# An antibody Fv against DNA polymerase III subunit delta

The binder covered an arginine-rich surface of DNA polymerase III subunit delta: a short loop near the start of the sequence shown, the helices on either side of it, and parts of later helices lying alongside. Binding was never measured, and every structure and outcome here came from a structure prediction model.

Target sequence: MLDVMTLIRNLRRPSLLARAARFGADDYRRETMLPRLLKTEKLPRPAAAVMALLDLEAAVEDQRRAQTGDYSPARHVELLIAITGEARMLSASALRAV

Starting design: VH: QVQLQQSGPRLVRPSQTLSLTCAISGDSVSSSSAGWSWIRQSPSRGLEWLGRTFPFSSLLNEYAVSVKSRITVNPDTSRNQFTLQLNSVTPEDTALYYCARGDEDSESDSFDYWGQGTLVTVSS VL: QSALTQPASVSGSPGQSITISCTGTSSDVGGSLDVTWYQQHPDKAPKVLLYYVNKRASGVSSRFSGSKSGNTASLTISGLQAEDQADYHCSSSTLISPVVFGGGTKLTVL

Binder residues are marked HC (heavy chain) or LC (light chain) and numbered sequentially along each chain, without an antibody numbering scheme. At the start, CDR-H2 lay against target L16, R19, A20 and F23, while CDR-H3 ran along target R12 to L16. CDR-L1 and CDR-L2 met target R12, and CDR-L3 reached target I8, L80, T84 and A87. Each round applied its swaps to the incumbent, the best design so far, and was judged against it.

## CDR-H2 and the CDR3 loops

Round 1 tried HC L60W. On this prediction, the swap would make binding stronger. The CDR-H2 leucine had rested against target F23, and tryptophan kept the same partner. Its broad aromatic ring probably covered the phenylalanine more fully than leucine could. HC W60 was carried forward.

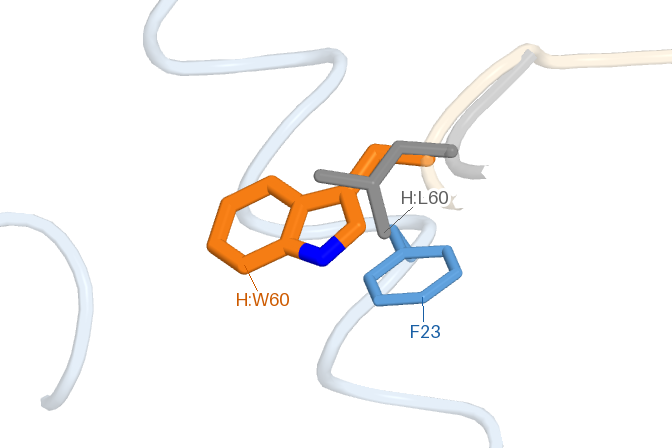
HC L60W beside target F23, with the old side chain in gray, the new one in orange and the target in blue. Dashes in these pictures mark polar contacts in a single prediction; some don't hold up in repeat predictions, and the text doesn't count them.

Round 2 scored the HC D109S variant; the predicted verdict was inconsequential. The CDR-H3 aspartate had only grazed target S15, and serine found no lasting partner. Around target R12, a salt bridge from HC E107 and a hydrogen bond from LC Y52 appeared, while LC D34 packing and an LC S93 backbone hydrogen bond disappeared. These changes may have balanced out. The incumbent stayed.

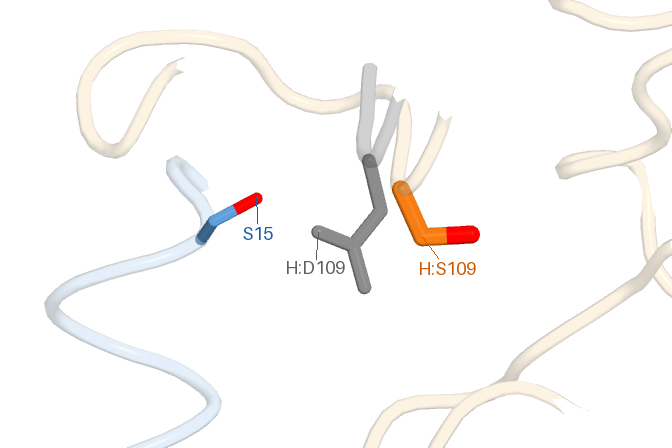
HC D109S beside target S15.

Round 3 was HC S106E + LC I96L. The short version: better predicted binding. In CDR-H3, HC E106 kept the backbone pairing with target S15 and added a hydrogen bond from its backbone to that residue, while HC E104 settled against target L16. In CDR-L3, leucine retained isoleucine's contacts with target T84 and A87 and also reached I8. Either a better-seated loop or a closer hydrophobic fit could explain the gain. Both swaps were kept.

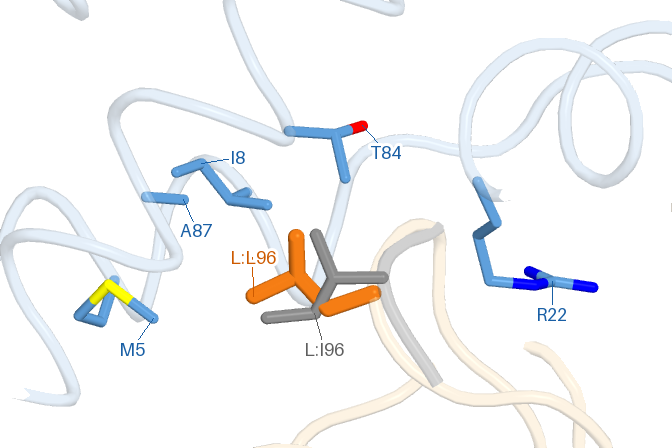
LC I96L with target M5, I8, R22, T84 and A87.

Round 4 tried LC Y52D + LC L95V. As modelled, the pair would make binding much weaker. The CDR-L2 tyrosine had lain against target R12, and aspartate made no stable contact despite its complementary charge. The shorter valine kept target L80 and the backbone hydrogen bond to R22, but traded I8 and A18 for L11 and R13. CDR-H3 also lost hydrogen bonds to target S15 and L16. Either swap could have been responsible, and neither was kept.

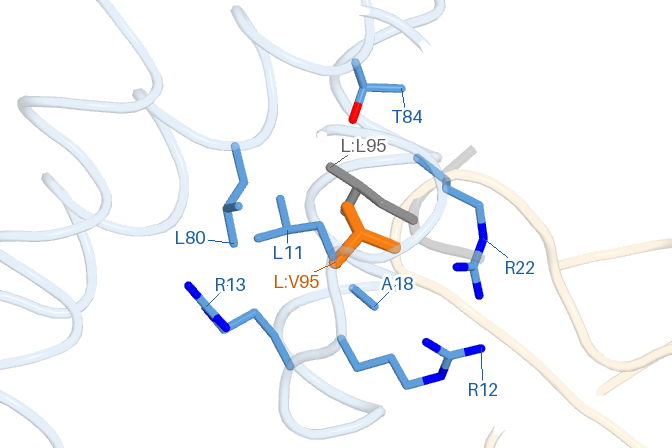
LC L95V with target L11, R12, R13, A18, R22, L80 and T84.

## The target's loop and neighbouring helices

Round 5 scored the LC L33N variant; the computed verdict was strongly detrimental. The CDR-L1 leucine had packed against target R12, and with asparagine the model could not place the binder reliably. The two side chains are similar in size, which suggested that this spot needed a nonpolar surface against the arginine. Leucine stayed.

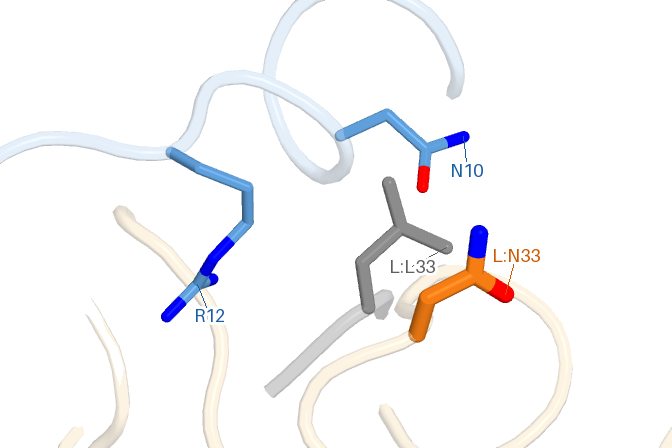
LC L33N beside target N10 and R12.

Round 6 was HC P55Y. In short, predicted binding was much worse. Proline had sat against target L16, which tyrosine only brushed. HC F56 picked up target L16 and V77, but the HC T53 hydrogen bond and HC E62 salt bridge to target R19 were lost, as was the backbone pairing of HC E104 with target S15. The bulky ring may have displaced CDR-H2 enough to disturb CDR-H3. The swap was dropped.

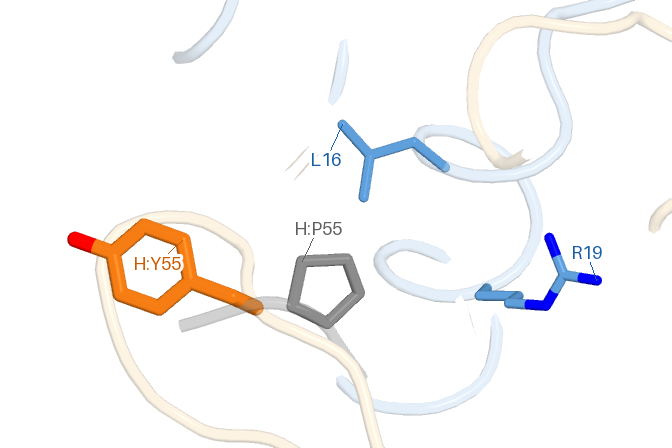
HC P55Y beside target L16 and R19.

Round 7 tried HC P55M + HC W60M. On this prediction, binding would be about the same. HC M55 only skimmed target L16, and HC M60 kept target F23 but lost A20. HC F56 took up both L16 and A20, perhaps compensating. The HC T53 and HC E62 bonds to target R19 vanished here too, so their loss alone could not explain round 6. Flexible methionine may simply have been easier to accommodate than tyrosine. The incumbent stood.

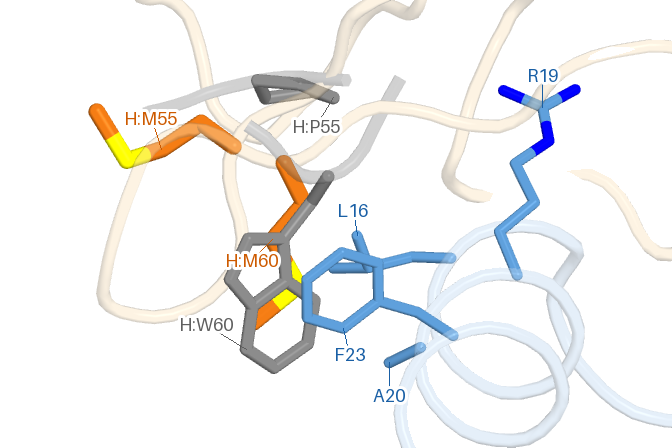
HC P55M + HC W60M with target L16, R19, A20 and F23.

Round 8 scored LC Y52W + LC L96S; the predicted verdict was severely detrimental. No dependable bound arrangement emerged, leaving no new contacts to read. Serine removed the hydrophobic side chain that had met target I8, T84 and A87, while tryptophan enlarged the ring beside target R12. Lost packing and crowding were both plausible causes, and the pair was set aside.

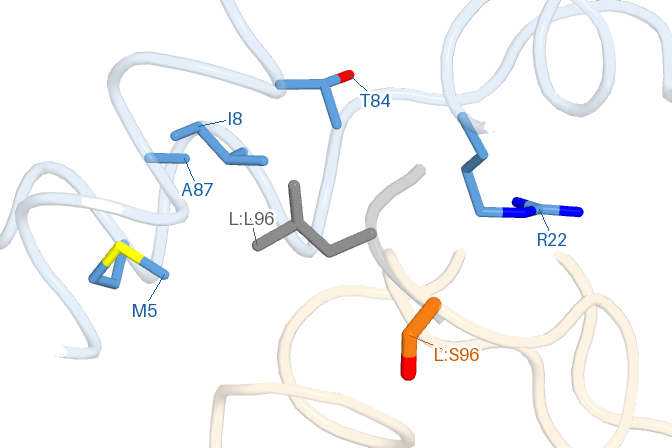
LC L96S laid onto the incumbent's pose, with target M5, I8, R22, T84 and A87.

Round 9 was LC S32F + LC L33N. The short version: much worse expected binding. LC S32 had lightly touched target R9 and R12, next to the leucine resting on R12, and the variant could not be positioned with confidence. LC L33N had done the same alone, so the round showed only that phenylalanine did not rescue it. Neither swap advanced.

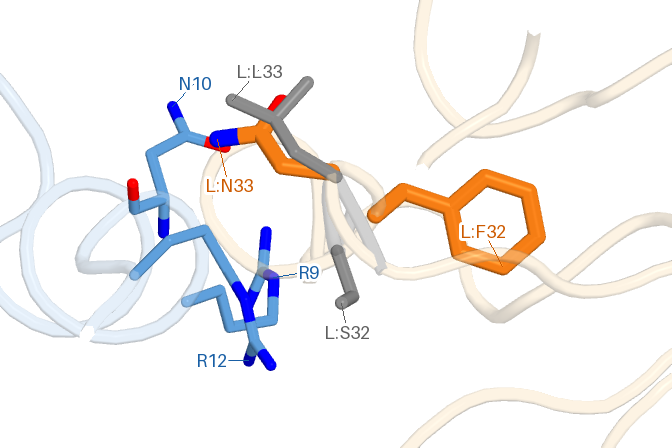
LC S32F + LC L33N laid onto the incumbent's pose, with target R9, N10 and R12.

Round 10 tried HC F54I + LC D34G. By this computation, the pair would weaken binding greatly. The CDR-H2 phenylalanine had spanned target L16, R19 and A20, whereas isoleucine scarcely reached L16 and R19, and HC P55 came off L16 as well. Glycine gave up the LC D34 salt bridge and packing with target R12. A branched side chain seemed a poor substitute for the flat ring, although its cost could not be separated from the glycine's. Both were dropped.

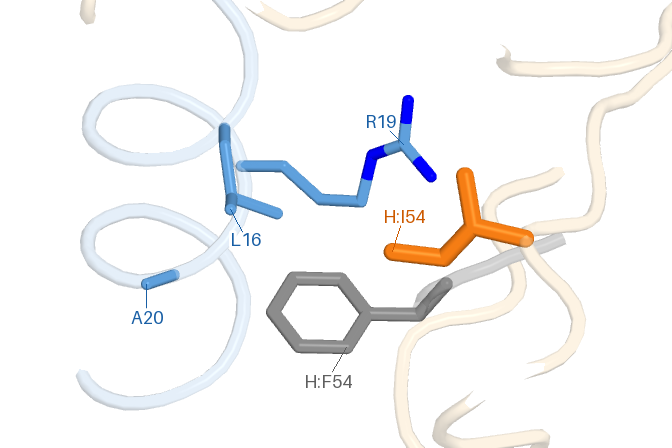
HC F54I with target L16, R19 and A20.

## The light-chain rim

Round 11 scored the LC S97K variant; the modelled verdict was strongly detrimental. The CDR-L3 serine had made only glancing contact with target R22, yet with lysine the binder had no reliable placement. A long, positive side chain beside an arginine could bring both repulsion and crowding. Serine stayed.

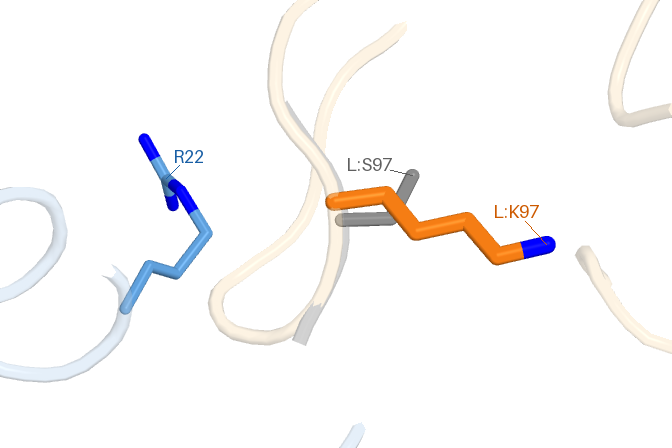
LC S97K beside target R22.

Round 12 was LC D28W. In brief, predicted binding was far worse. The CDR-L1 aspartate had sat at the fringe of target M5, R9 and S91, and the tryptophan variant gave no trustworthy complex. Such faint contacts did not explain so large a fall. Lost negative charge near target R9 or a distorted CDR-L1 remained possibilities. The incumbent was unchanged.

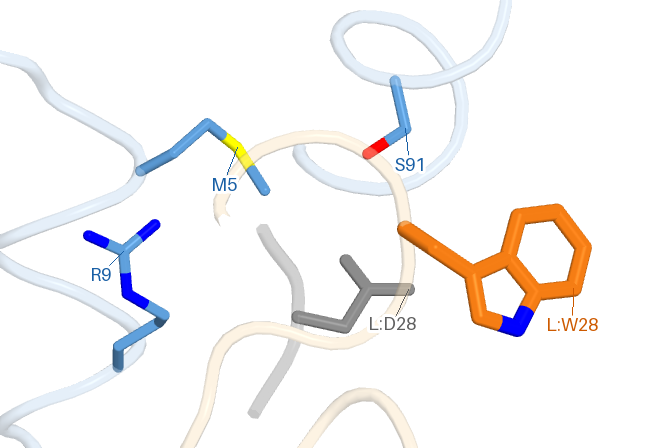
LC D28W laid onto the incumbent's pose, with target M5, R9 and S91.

## Around target R19 and P14

Round 13 tried HC R52Y + HC F54E. On this prediction, the pair would make binding weaker. Tyrosine replaced a positive charge close to target R19 with a hydrogen bond, which looked locally favorable. Glutamate, however, gave up the phenylalanine's packing on target L16, R19 and A20 and merely grazed L16. HC P55 packing and the HC E62 salt bridge to target R19 also went. Losing the ring was the likelier cause, though it was not isolated. Neither swap was kept.

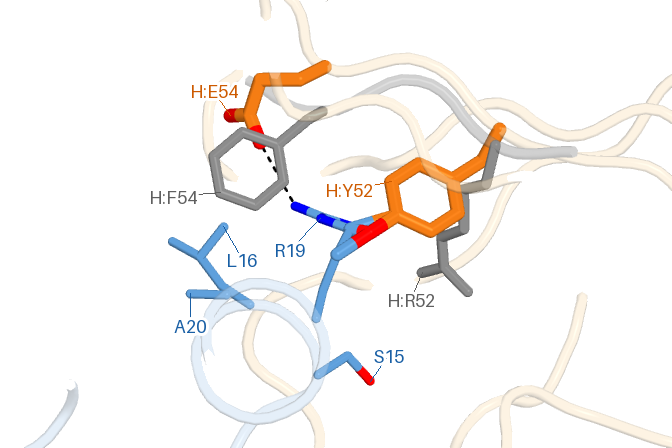
HC R52Y + HC F54E with target S15, L16, R19 and A20.

Round 14 scored HC D105W + LC S32G; the predicted verdict was beneficial. The CDR-H3 tryptophan only brushed target P14, as aspartate had. Glycine lay loosely near target R9 and N10, where serine had been near R9 and R12. Target R12 even lost its salt bridge and packing with LC D34 and a backbone hydrogen bond from HC E107. The contacts did not account for the gain, and neither swap could be credited alone. Both joined the incumbent.

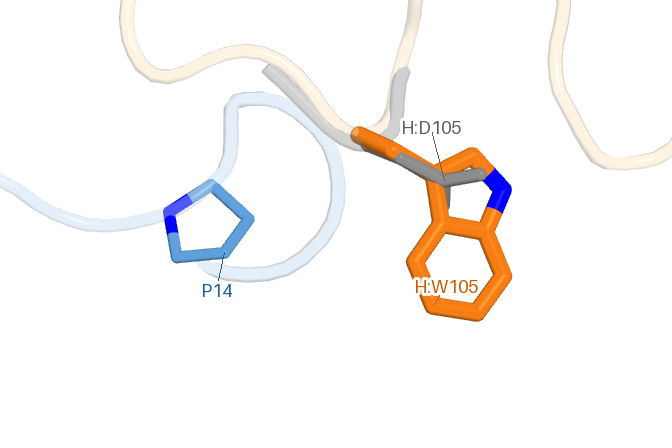
HC D105W beside target P14.

Round 15 was HC F54N. The short version: worse predicted binding. Asparagine kept only a faint touch on target L16 where the ring had covered L16, R19 and A20. HC W60 also left target A20, HC E62 lost its salt bridge to R19, and HC E106 lost a hydrogen bond to S15. This lone swap supported what rounds 10 and 13 had suggested, that a broad hydrophobic ring suited this helix face. Phenylalanine stayed.

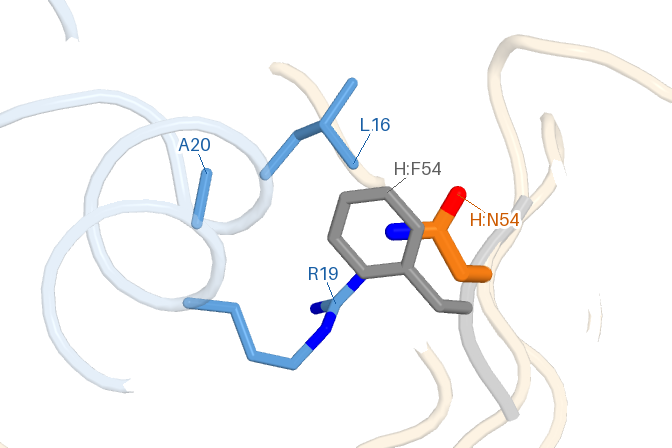
HC F54N with target L16, R19 and A20.

## The target's later helices

Round 16 tried HC L59F + LC L95Y. As modelled, the pair would make binding much weaker. HC L59 had skimmed target F23, and phenylalanine held no lasting contact. The tyrosine kept leucine's packing on target I8, A18 and L80, added R9 and L11, and hydrogen-bonded to T84 and the L80 backbone. Meanwhile, HC T53, P55 and E62 lost contacts with target R19 or L16. Either larger ring may have shifted the heavy chain, outweighing the local gains. The pair was dropped.

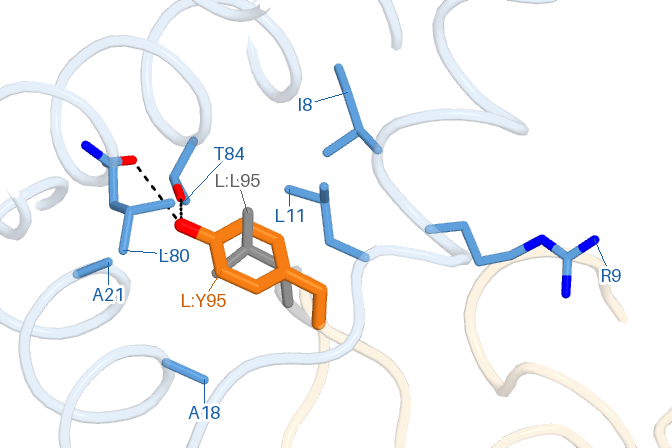
LC L95Y with target I8, R9, L11, A18, A21, L80 and T84.

Round 17 scored HC E107Y + LC S27L; the computed verdict was detrimental. Tyrosine kept glutamate's packing along target R12, R13 and P14, removed a like charge near E61, and hydrogen-bonded to R64 and R65. LC S27 had hardly reached target R9, whereas leucine packed against the target's L95. New salt bridges joined HC D109 to target R22 and LC D34 to target R12. However, LC L33 and LC Y52 both came off R12, and LC L33 also left target N10, which may have cost more than the new bonds returned. Neither swap was kept.

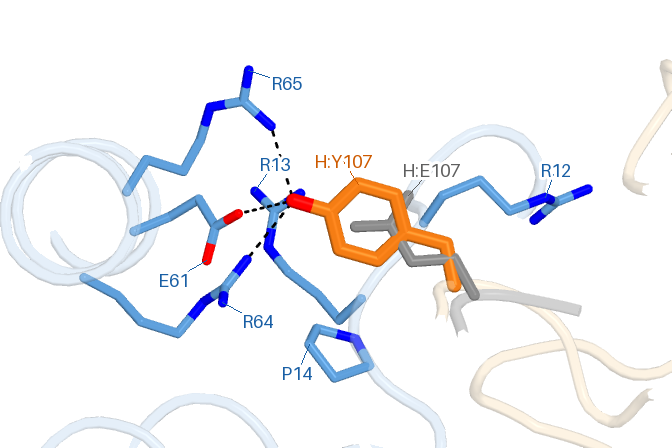
HC E107Y with target R12, R13, P14, E61, R64 and R65.

## The whole interface

The best design was the incumbent from round 14, carrying HC L60W + HC D105W + HC S106E + LC S32G + LC I96L. It ranked far above the start, and its interface was predicted with confidence.

Final design: VH: QVQLQQSGPRLVRPSQTLSLTCAISGDSVSSSSAGWSWIRQSPSRGLEWLGRTFPFSSLWNEYAVSVKSRITVNPDTSRNQFTLQLNSVTPEDTALYYCARGDEWEESDSFDYWGQGTLVTVSS VL: QSALTQPASVSGSPGQSITISCTGTSSDVGGGLDVTWYQQHPDKAPKVLLYYVNKRASGVSSRFSGSKSGNTASLTISGLQAEDQADYHCSSSTLLSPVVFGGGTKLTVL

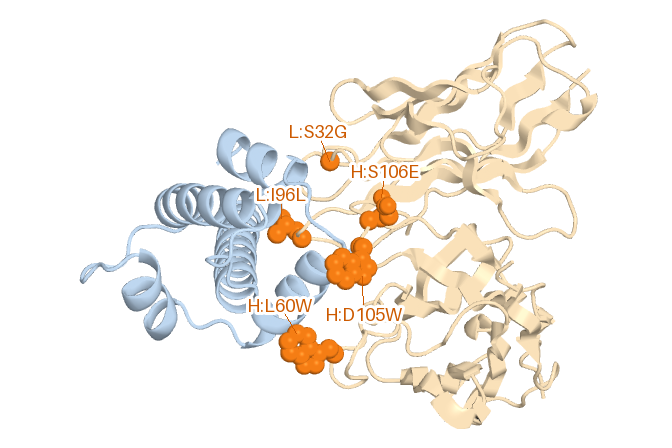
The final complex, with the target in pale blue, the binder in pale orange and the side chains that differ from the start as orange spheres.

The predictions favored well-fitted hydrophobic packing, despite the target's many charges. On the helix face of target L16, R19, A20 and F23, that meant phenylalanine at HC 54 and tryptophan over leucine at HC 60, with proline at HC 55, although methionines at HC 55 and 60 together were tolerated. Leucines at LC 95 and 96 covered target I8, A18, L80, T84 and A87. Target R12 was best served by leucine at LC 33 and, on the weaker evidence of paired swaps, tyrosine at LC 52.

In the favored design, HC E104 and E106 also paired their backbones with the target around S15, while acidic HC E62 and E104 met target R19 and HC E62 also bridged to R22. Neither HC E62 nor HC E104 was swapped, so their importance rested on the modelled contacts alone.

The predictions argued against smaller or polar residues at HC 54, asparagine at LC 33, lysine at LC 97, and bulky aromatics at HC 55 or LC 28. They also disfavored variants that added local contacts while loosening the established packing on target L16 or R12.